Substitutions in a nanobody against a DUF4174 domain-containing protein

Target, a DUF4174 domain-containing protein from unclassified Theionarchaea: MLALLVCALMMTSGLERSFFLEDDHPVCLVVVPDDASFSDLLTATQIAQEIVDLAGNGCPFSLIRFAGEISRQDTAEYNLILLGETGLELKGKSVKVAEGLYLLEDFFGTERDVLVVEDPQSLIEMLQDL

Starting nanobody, numbered sequentially rather than by an antibody scheme: QVQLQESGGGLVQPGGSLRLSCAASGSTFSINEIGWYRQVPGKERELVATIERSGKTYFADSARGRFTISRGNAKNTVYLQMNNLKPEDTAVYYCWSLSLRYGLSDTWGQGTQVTVSS

In silico complex, binder last:
């Protein structure tokens, strides 16, 4: 009973497989700034590849969006992973879930979350450990 | 920041027409989607119509066929043309925008009253 309570509390503060996939189908988008650098695009591709590898199939480029391409429907269908300077002001409204990783639960009122990524390497390592 | 200012509300007879305008200012090149919701007192806001940066539009069933949405040439103004208005269209109409630019999410205008009554 106590161990289950402690596990439940720890799970509510971390990222789980269900943030990235539902039944091996990606339910997240990797969002880059509209003026993303080549380095930003390489980083986004690395993260998307880890998600595709976790799913066991797919194309990483299908998960990447420029911030200006995100629609109201996207905020209902997908969790959003915000890379680069996108969303840095949102850190004050977020819960830190790992070094350089900040989560906003149900941010748009659609039951989908937003992950603000200050340190992409932390996310890559987390994905590799899932 | 994006600021939204509605105009064009007012009193109109059933069967009449009204054109709402929403002027966006601030970081407007960052607007992903913009449009209109409405609210009857005591009820939740409901979607009426939106338009994406791409030009793709969405309409609630109650608006389809009677309302049109468009952007101005500079794309900083959004218009809602409402035709064949009915008493049940009476509400406060809010301009709404979505922006995923740094530090922003969604934004609401102050609202404009539309009253359809004889």
């Amino acid at each position: 009973m106590l161990a289950l309570l402690v596990c439940a509390l720890m799970m509510t503060s971390g990222l789980e497989r269900s943030f990235f996939l539902e039944d091996d189908h990606p339910v997240c988008l990797v969002v880059v700034p509209d003026d993303a650098s080549f380095s930003d695009l390489l980083t986004a591709t690395q993260i998307a590849q880890e998600i595709v590898d976790l799913a066991g199939n797919g194309c990483p480029f299908s998960l990447i969006r420029f911030a200006g391409e995100i629609s109201r429907q996207d905020t209902a269908e997908y969790n959003l992973i915000l890379l680069g300077e996108t969303g840095l002001e949102l850190k004050g409204k977020s819960v830190k879930v790992a070094e350089g990783l900040y989560l906003l639960e149900d941010f748009f009122g659609t039951e989908r979350d937003v992950l603000v990524v200050e340190d992409p390497q932390s996310l890559i390592e987390m994905l590799q450990d899932l | 920041q994006v600021q939204l200012q509605e105009s064009g509300g007012g009193l109109v007879q059933p069967g009449g027409s009204l054109r709402l305008s929403c002027a966006a200012s601030g970081s407007t090149f960052s607007i992903n989607e913009i449009g209109w919701y409405r609210q009857v007192p005591g009820k939740e806001r409901e979607l009426v119509a939106t338009i994406e940066r791409s030009g793709k539009t969405y309409f609630a069933d109650s608006a389809r066929g009677r309302f049109t949405i468009s952007r101005g040439n500079a794309k900083n103004t959004v218009y809602l043309q409402m035709n064949n208005l009915k008493p049940e269209d009476t509400a406060v109409y809010y301009c709404w925008s979505l922006s995923l630019r740094y530090g922003l999410s969604d934004t609401w205008g102050q609202g404009t009253q539309v009253t359809v009554s004889s």

All structures and effects on binding described here are computed predictions, not measurements.

1. The starting nanobody is the first template, the design to beat. Its Y58 grazes target R72, and its L98, in CDR3, rests against target S71 and F108. What happens to binding with Y58L and L98P? Result: Binding is predicted to deteriorate, and the candidate cannot be placed reliably on the target. Proline may both remove leucine's packing and distort the loop, although Y58L could contribute.

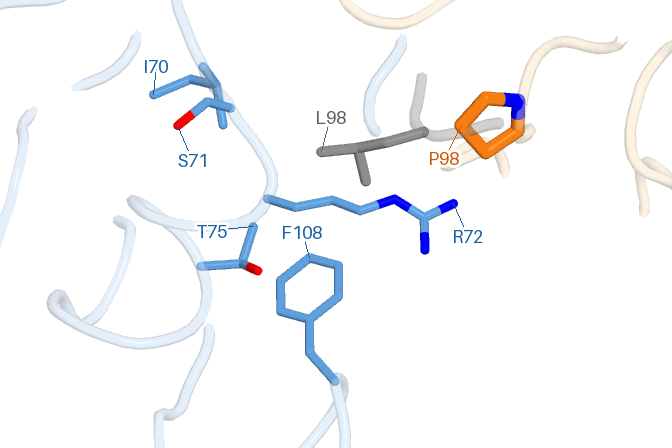
L98P near target I70, S71, R72 and F108, with the old side chain gray, the new one orange and target residues blue. These views use one predicted model apiece and draw its polar contacts as dashes; the discussion ignores those that don't recur across predictions.

2. In CDR2, binder E52 lies against target S71, while binder Y58 brushes target R72. Good or bad for binding: E52A with Y58N? Result: Bad, by prediction. No dependable binding arrangement emerges. Both side chains shrink, which may leave this patch of the target less well covered.

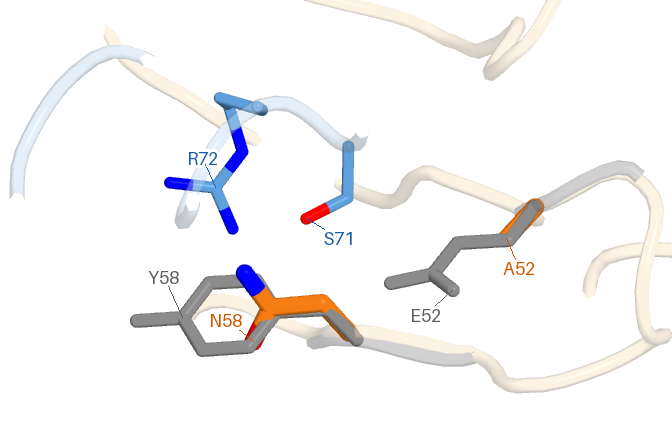
Y58N and E52A overlaid on the template's pose, beside target S71 and R72.

3. In CDR1, binder N32 hydrogen-bonds to the target backbone at A67 and I70 and touches target G68, while binder E33 bonds to the backbone of target R72. Do N32Y and E33D, with Y58L near target R72, push affinity up or down? Result: Predicted affinity goes down, and the placement is uncertain. Backbone hydrogen bonds need precise geometry, which bulky tyrosine and shorter aspartate may not reproduce.

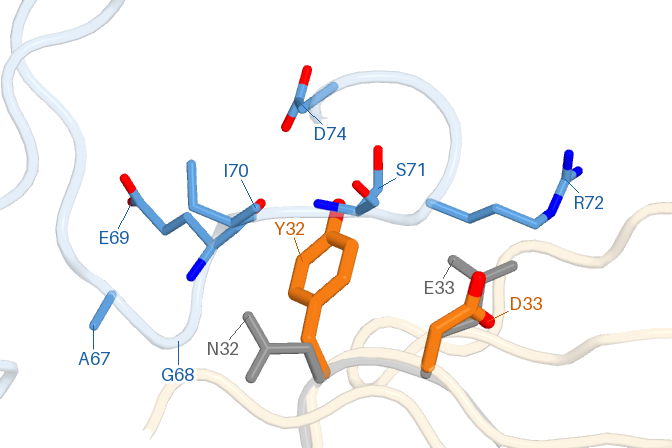
N32Y and E33D overlaid on the template's pose, near target A67, G68, I70 and R72.

4. Binder N32 bonds to the target backbone, binder L98 meets target S71 and F108, and binder Y102, in CDR3, skims target E89. How does a candidate with N32R, L98G and Y102N compare with the template in affinity? Result: It is predicted to fall short, with no trustworthy fit. Losing a compact hydrogen-bonding group and a hydrophobic contact together is a plausible cause.

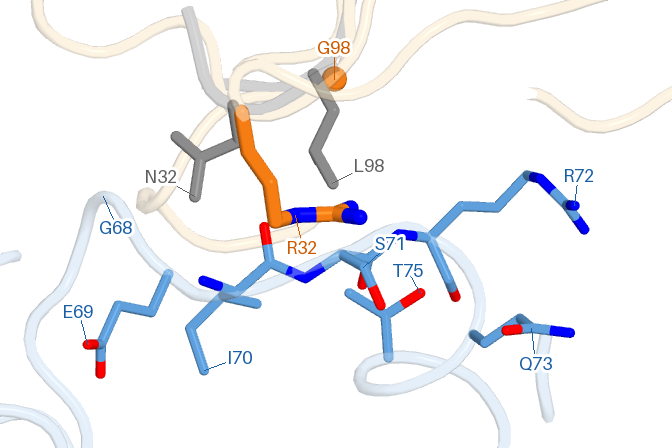
N32R and L98G overlaid on the template's pose, near target G68, I70, S71 and R72.

5. Binder R53, in CDR2, forms a salt bridge with target D34 and touches target G68. Binder E52 and Y58 lie by target S71 and R72. What happens to binding with E52S, R53K and Y58I? Result: Modelled binding deteriorates, and the binder's position is unresolved. Lysine keeps the positive charge, but that is not enough in this combination.

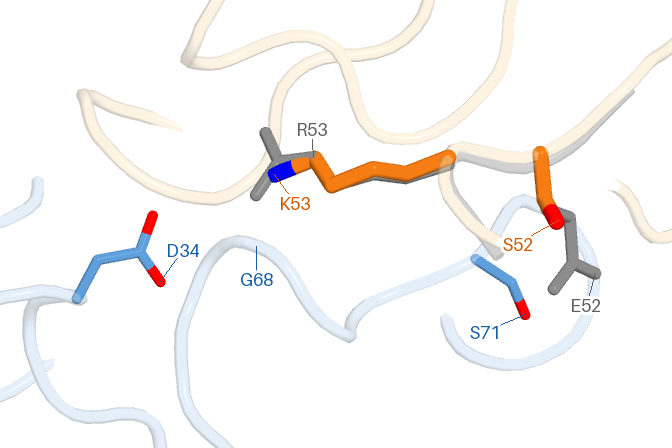
R53K and E52S overlaid on the template's pose, with target D34, G68 and S71.

6. Binder E52 contacts target S71, while binder Y58 and Y102 only just reach target R72 and E89. Good or bad for binding: E52Y, Y58F and Y102S? Result: Bad, the prediction says, so the starting design remains the template. A ring at binder position 52 might crowd the interface, but there is no reliable complex to confirm this.

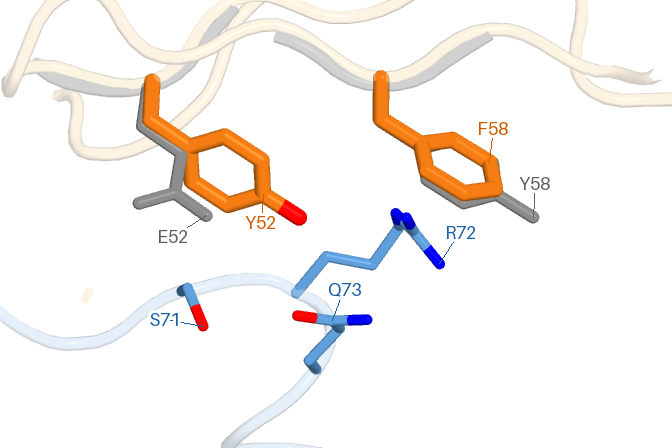
E52Y and Y58F overlaid on the template's pose, with target S71, R72 and Q73.

7. Binder S54, in CDR2, and R101 and D106, in CDR3, make no lasting target contact. Do S54N, R101E and D106H push affinity up or down? Result: Up, as computed, and this candidate becomes the template. Binder H106 hydrogen-bonds to the backbone of target F107 and leans on target F108. These contacts may outweigh the repulsion from placing binder E101 against target D34. Binder N54 makes no consistent contact.

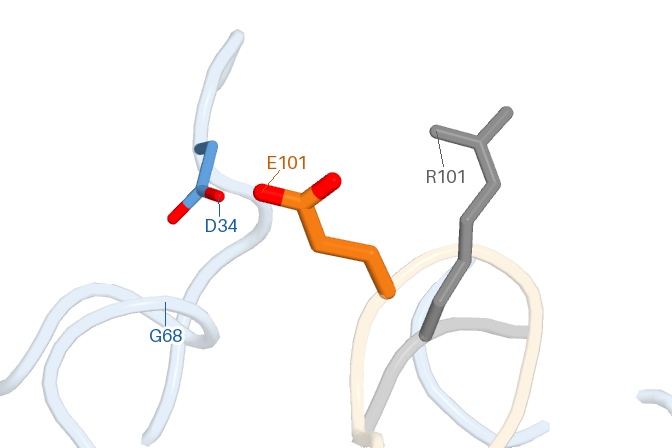
R101E with target D34 and G68.

8. Binder T28, in CDR1, has no regular partner, whereas binder H106 engages target F107 and F108. How does a candidate with T28I and H106W compare with the template? Result: It outperforms the template in predicted affinity and replaces it. Binder W106 hydrogen-bonds to target T75 and covers target T75, F108 and T110, while binder I28 stays unengaged. The broader ring probably helps, and the gain comes despite losing the salt bridge from binder R53. Repulsion between binder E101 and target D34 also disappears.

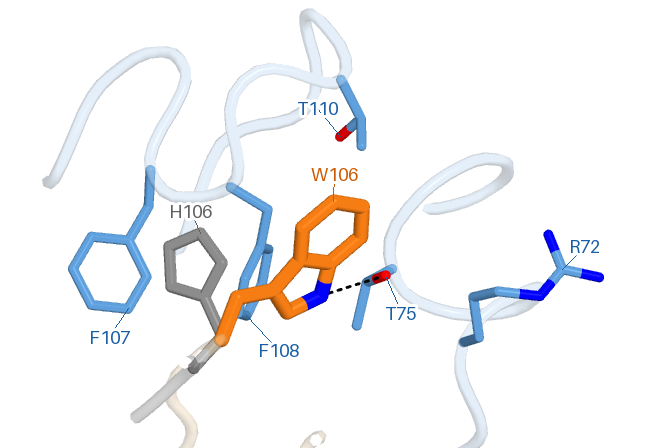
H106W among target T75, F107, F108 and T110.

9. In CDR3, binder W96 lies against target R72, and binder W106 against target T75, F108 and T110. What happens to binding with W96Y and W106K? Result: Predicted binding deteriorates sharply. Binder K106 reaches target F107 and F108, but binder Y96 has no stable contact. The nanobody shifts, its E33 losing a hydrogen bond and its framework L47 losing packing at target R72, although its Y37 and E52 form new bonds there. Tryptophan's broad face at position 96 may be what seats that arginine.

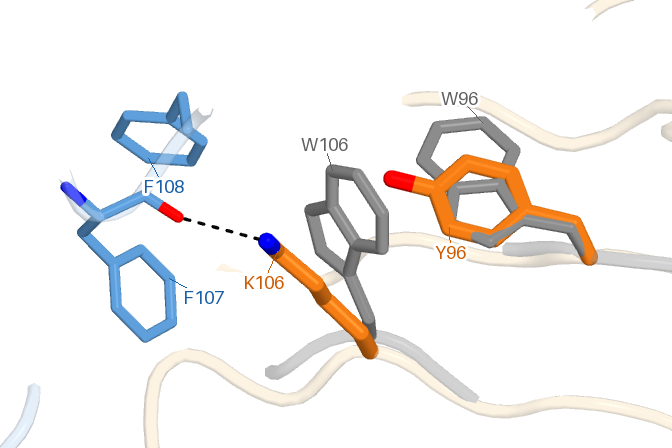
W106K and W96Y with target F107 and F108, the template overlaid on the new pose.

10. Binder Y102 rests on target E89, binder G103 grazes target T86 and L90, and binder S105 brushes target F108. Good or bad for binding: Y102E, G103S and S105P? Result: Bad, as modelled. Binder P105 meets target F107 and F108, but binder E102 and S103 make only glancing contacts. Binder L104 loses target F108 and binder W106 loses target T110, suggesting that a stiffer loop positions its large side chains less well.

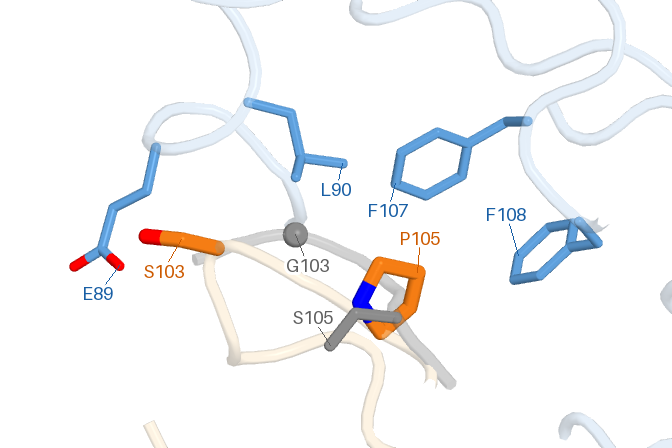
G103S and S105P with target E89, L90, F107 and F108, the template overlaid on the new pose.

11. Binder L98 contacts target I70, S71 and T75, and binder L104 contacts target I70 and F108. Do L98I and L104F push affinity up or down? Result: Far down, by prediction, with no convincing placement. Both substitutions remain hydrophobic, so shape seems to matter: branching nearer the backbone or a larger ring may not fit around target I70.

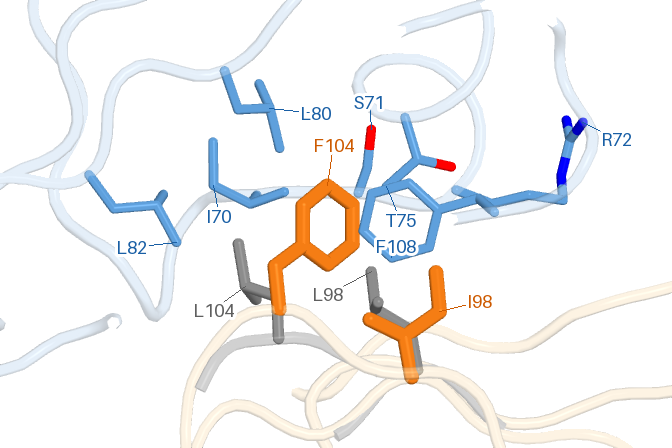
L104F and L98I overlaid on the template's pose, near target I70, S71, T75 and F108.

12. Binder E33 lies against target R72 and bonds to its backbone, while binder Y102 touches target E89. How does a candidate with E33H and Y102G compare with the template? Result: Its predicted affinity falls far short, and its orientation is uncertain. Histidine lacks glutamate's negative charge and flexible reach, which probably suit the target arginine, although this pair does not isolate E33H.

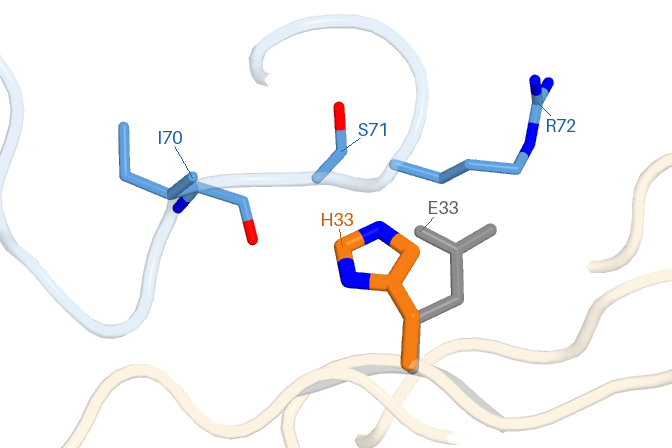
E33H overlaid on the template's pose, beside target I70, S71 and R72.

13. Binder N32 bonds to the backbone of target A67 and I70, and binder S105 skims target F108. What happens to binding with N32F and S105G? Result: Binding is expected to deteriorate greatly. The nanobody docks differently, with its F32 against target I70, S71 and F108 and its G105 just reaching target L88. Phenylalanine's side chain cannot make asparagine's hydrogen bonds, which likely help set the orientation.

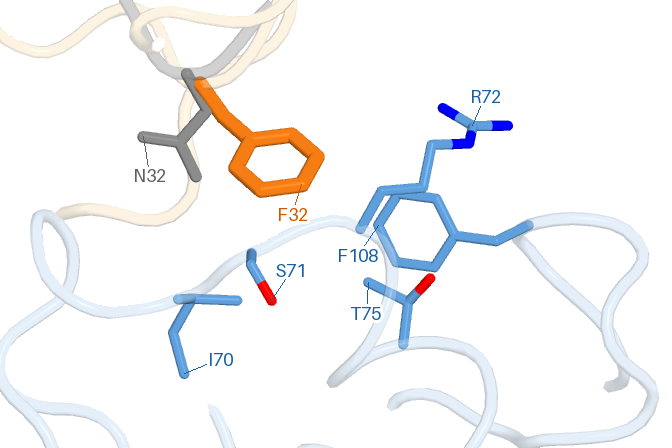
N32F with target I70, S71 and F108, the template overlaid on the new pose.

14. Binder I34, in CDR1, has no persistent target contact, while binder W106 bonds to target T75 and covers target F108 and T110. Good or bad for binding: I34V with W106I? Result: Good, by prediction, and both enter the template. Binder I106 keeps only the contact with target F108, and binder V34 remains unengaged. Binder R53 regains its salt bridge to target D34, and binder L98 trades target I70 for F108. Smaller side chains may let the loops settle better, but the contacts do not clearly explain the gain.

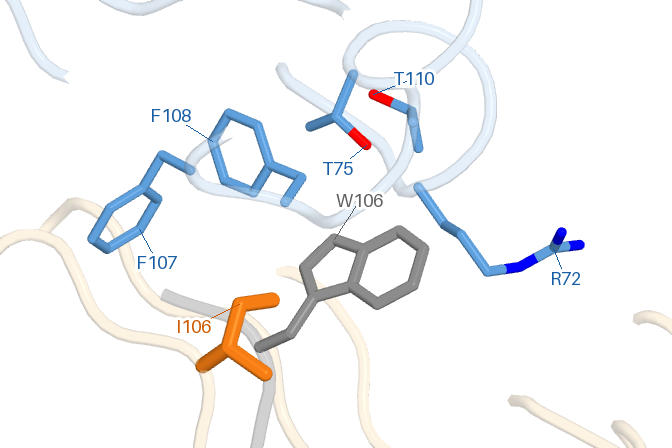
W106I among target T75, F107, F108 and T110.

15. Binder L98 touches target S71, T75 and F108, binder L100 touches target A67 and I70, and binder I106 touches target F108. Do the CDR3 substitutions L98V, L100F and I106G push affinity up or down? Result: Computed affinity goes steeply down, and no credible complex emerges. Trimming two side chains around target F108 while enlarging a third probably spoils the hydrophobic fit.

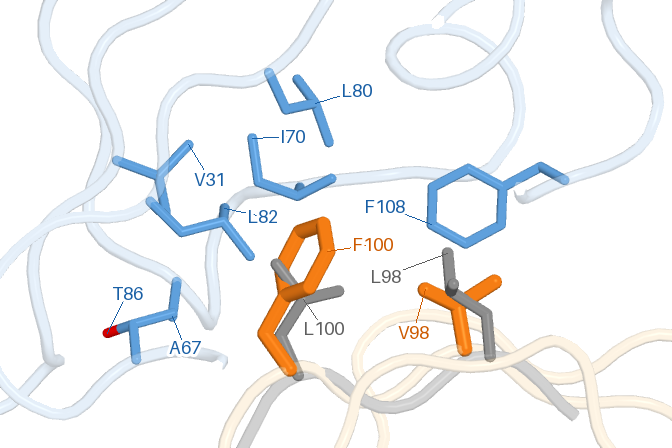
L100F and L98V near target A67, I70, L82 and F108.

16. Binder Y58 grazes target R72. Binder L104 now nestles among target L90, F107, F108 and V114, its backbone bonded to target E89. How does a candidate with Y58M and L104V compare with the template? Result: It falls short in predicted affinity. Binder V104 keeps those partners except target V114, binder M58 makes only light contact, and binder E33 loses a salt bridge to target R72. Either valine's shorter reach or the lost charge pairing could be responsible.

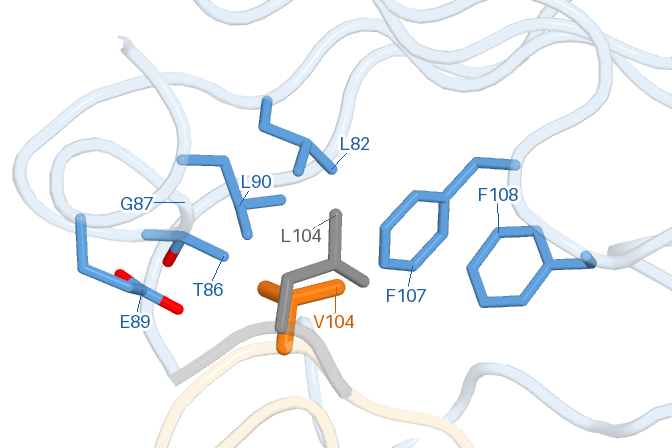
L104V near target E89, L90, F107 and F108.

17. Binder L100 contacts target A67 and I70, binder Y102 now has no regular partner, and binder I106 meets target F108. What happens to binding with L100P, Y102G and I106H? Result: Predicted binding improves, and all three enter the template. The nanobody shifts: its P100 keeps target A67, its G102 backbone bonds to target K91, and its H106 bonds to the backbone of target F107 while touching target F107 and F108. Binder L98 and L104 both reach target I70, and target D34 loses its salt bridge and its repulsion with the binder. Proline and glycine may together allow a better-fitting turn.

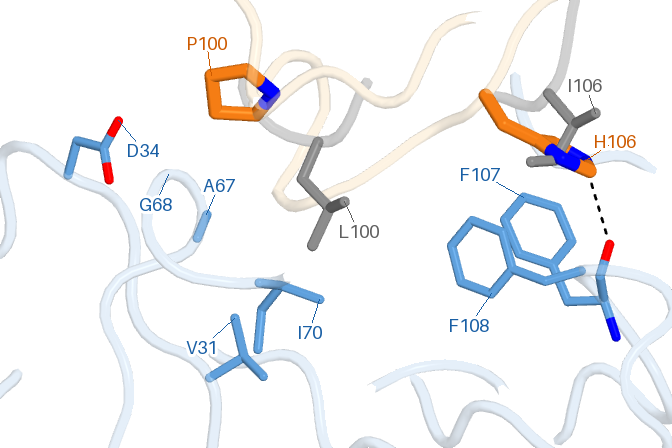
L100P and I106H near target A67, I70, F107 and F108.

18. Binder I28 makes no lasting contact, binder P100 rests on target A67, and binder H106 engages target F107 and F108. Good or bad for binding: the reversions I28T, P100L and H106D? Result: Bad, as predicted, so the template stands. Binder L100 still meets target A67 and binder D106 still touches target F108, but the hydrogen bond to target F107 is gone and binder L104 leaves target F108. A carboxylate probably suits this aromatic patch poorly, although the other reversions may contribute.

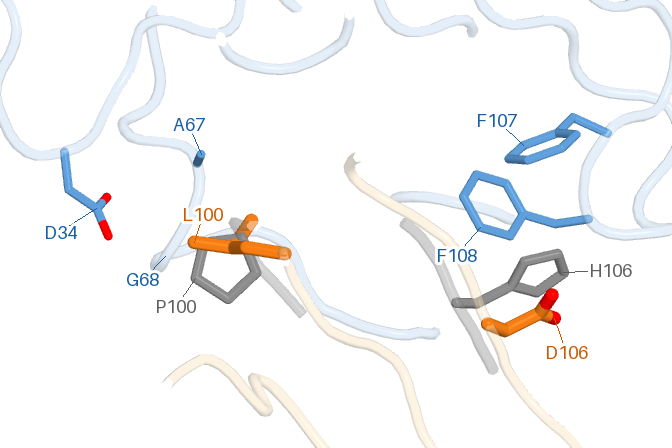
P100L and H106D near target A67, F107 and F108.

The best design is candidate 17, predicted to bind far better than the start. It carries T28I, I34V, S54N, L100P, R101E, Y102G and D106H: QVQLQESGGGLVQPGGSLRLSCAASGSIFSINEVGWYRQVPGKERELVATIERNGKTYFADSARGRFTISRGNAKNTVYLQMNNLKPEDTAVYYCWSLSPEGGLSHTWGQGTQVTVSS

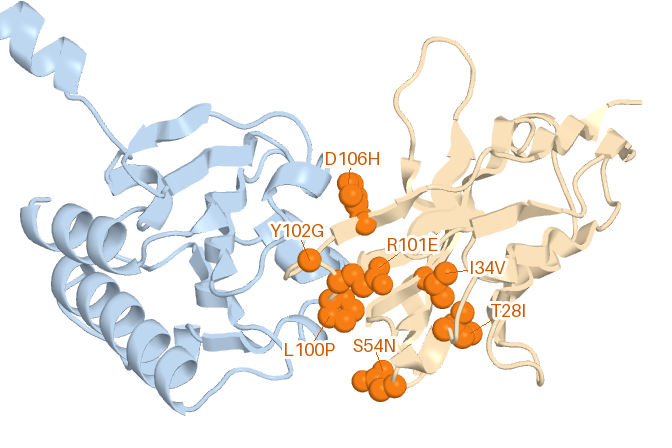
The final complex, with the target pale blue, the binder pale orange and side chains that differ from the start as orange spheres.

The predictions favor a binder that grips the target's A67 to R72 stretch with precise polar groups. Binder N32 bonds to the backbone of target A67 and I70, and binder E33 to that of target R72, an arginine also flanked by binder W96 and L47. Alongside, they favor leucines at binder positions 98 and 104 against target I70 and F108, and a CDR3 turn with P100 and G102 whose backbone reaches target K91. At binder position 106, histidine, tryptophan and isoleucine all contact target F108 in improved candidates, with histidine adding a bond to the backbone of target F107. The salt bridge to target D34 appears dispensable.

The predictions discourage bulky residues at binder position 32, aspartate at 106, and even conservative replacements of binder E33, W96, L98 or L104. No candidate that changes binder E52 or Y58 improves either. Since substitutions always come in groups here, each preference for a single position is an inference.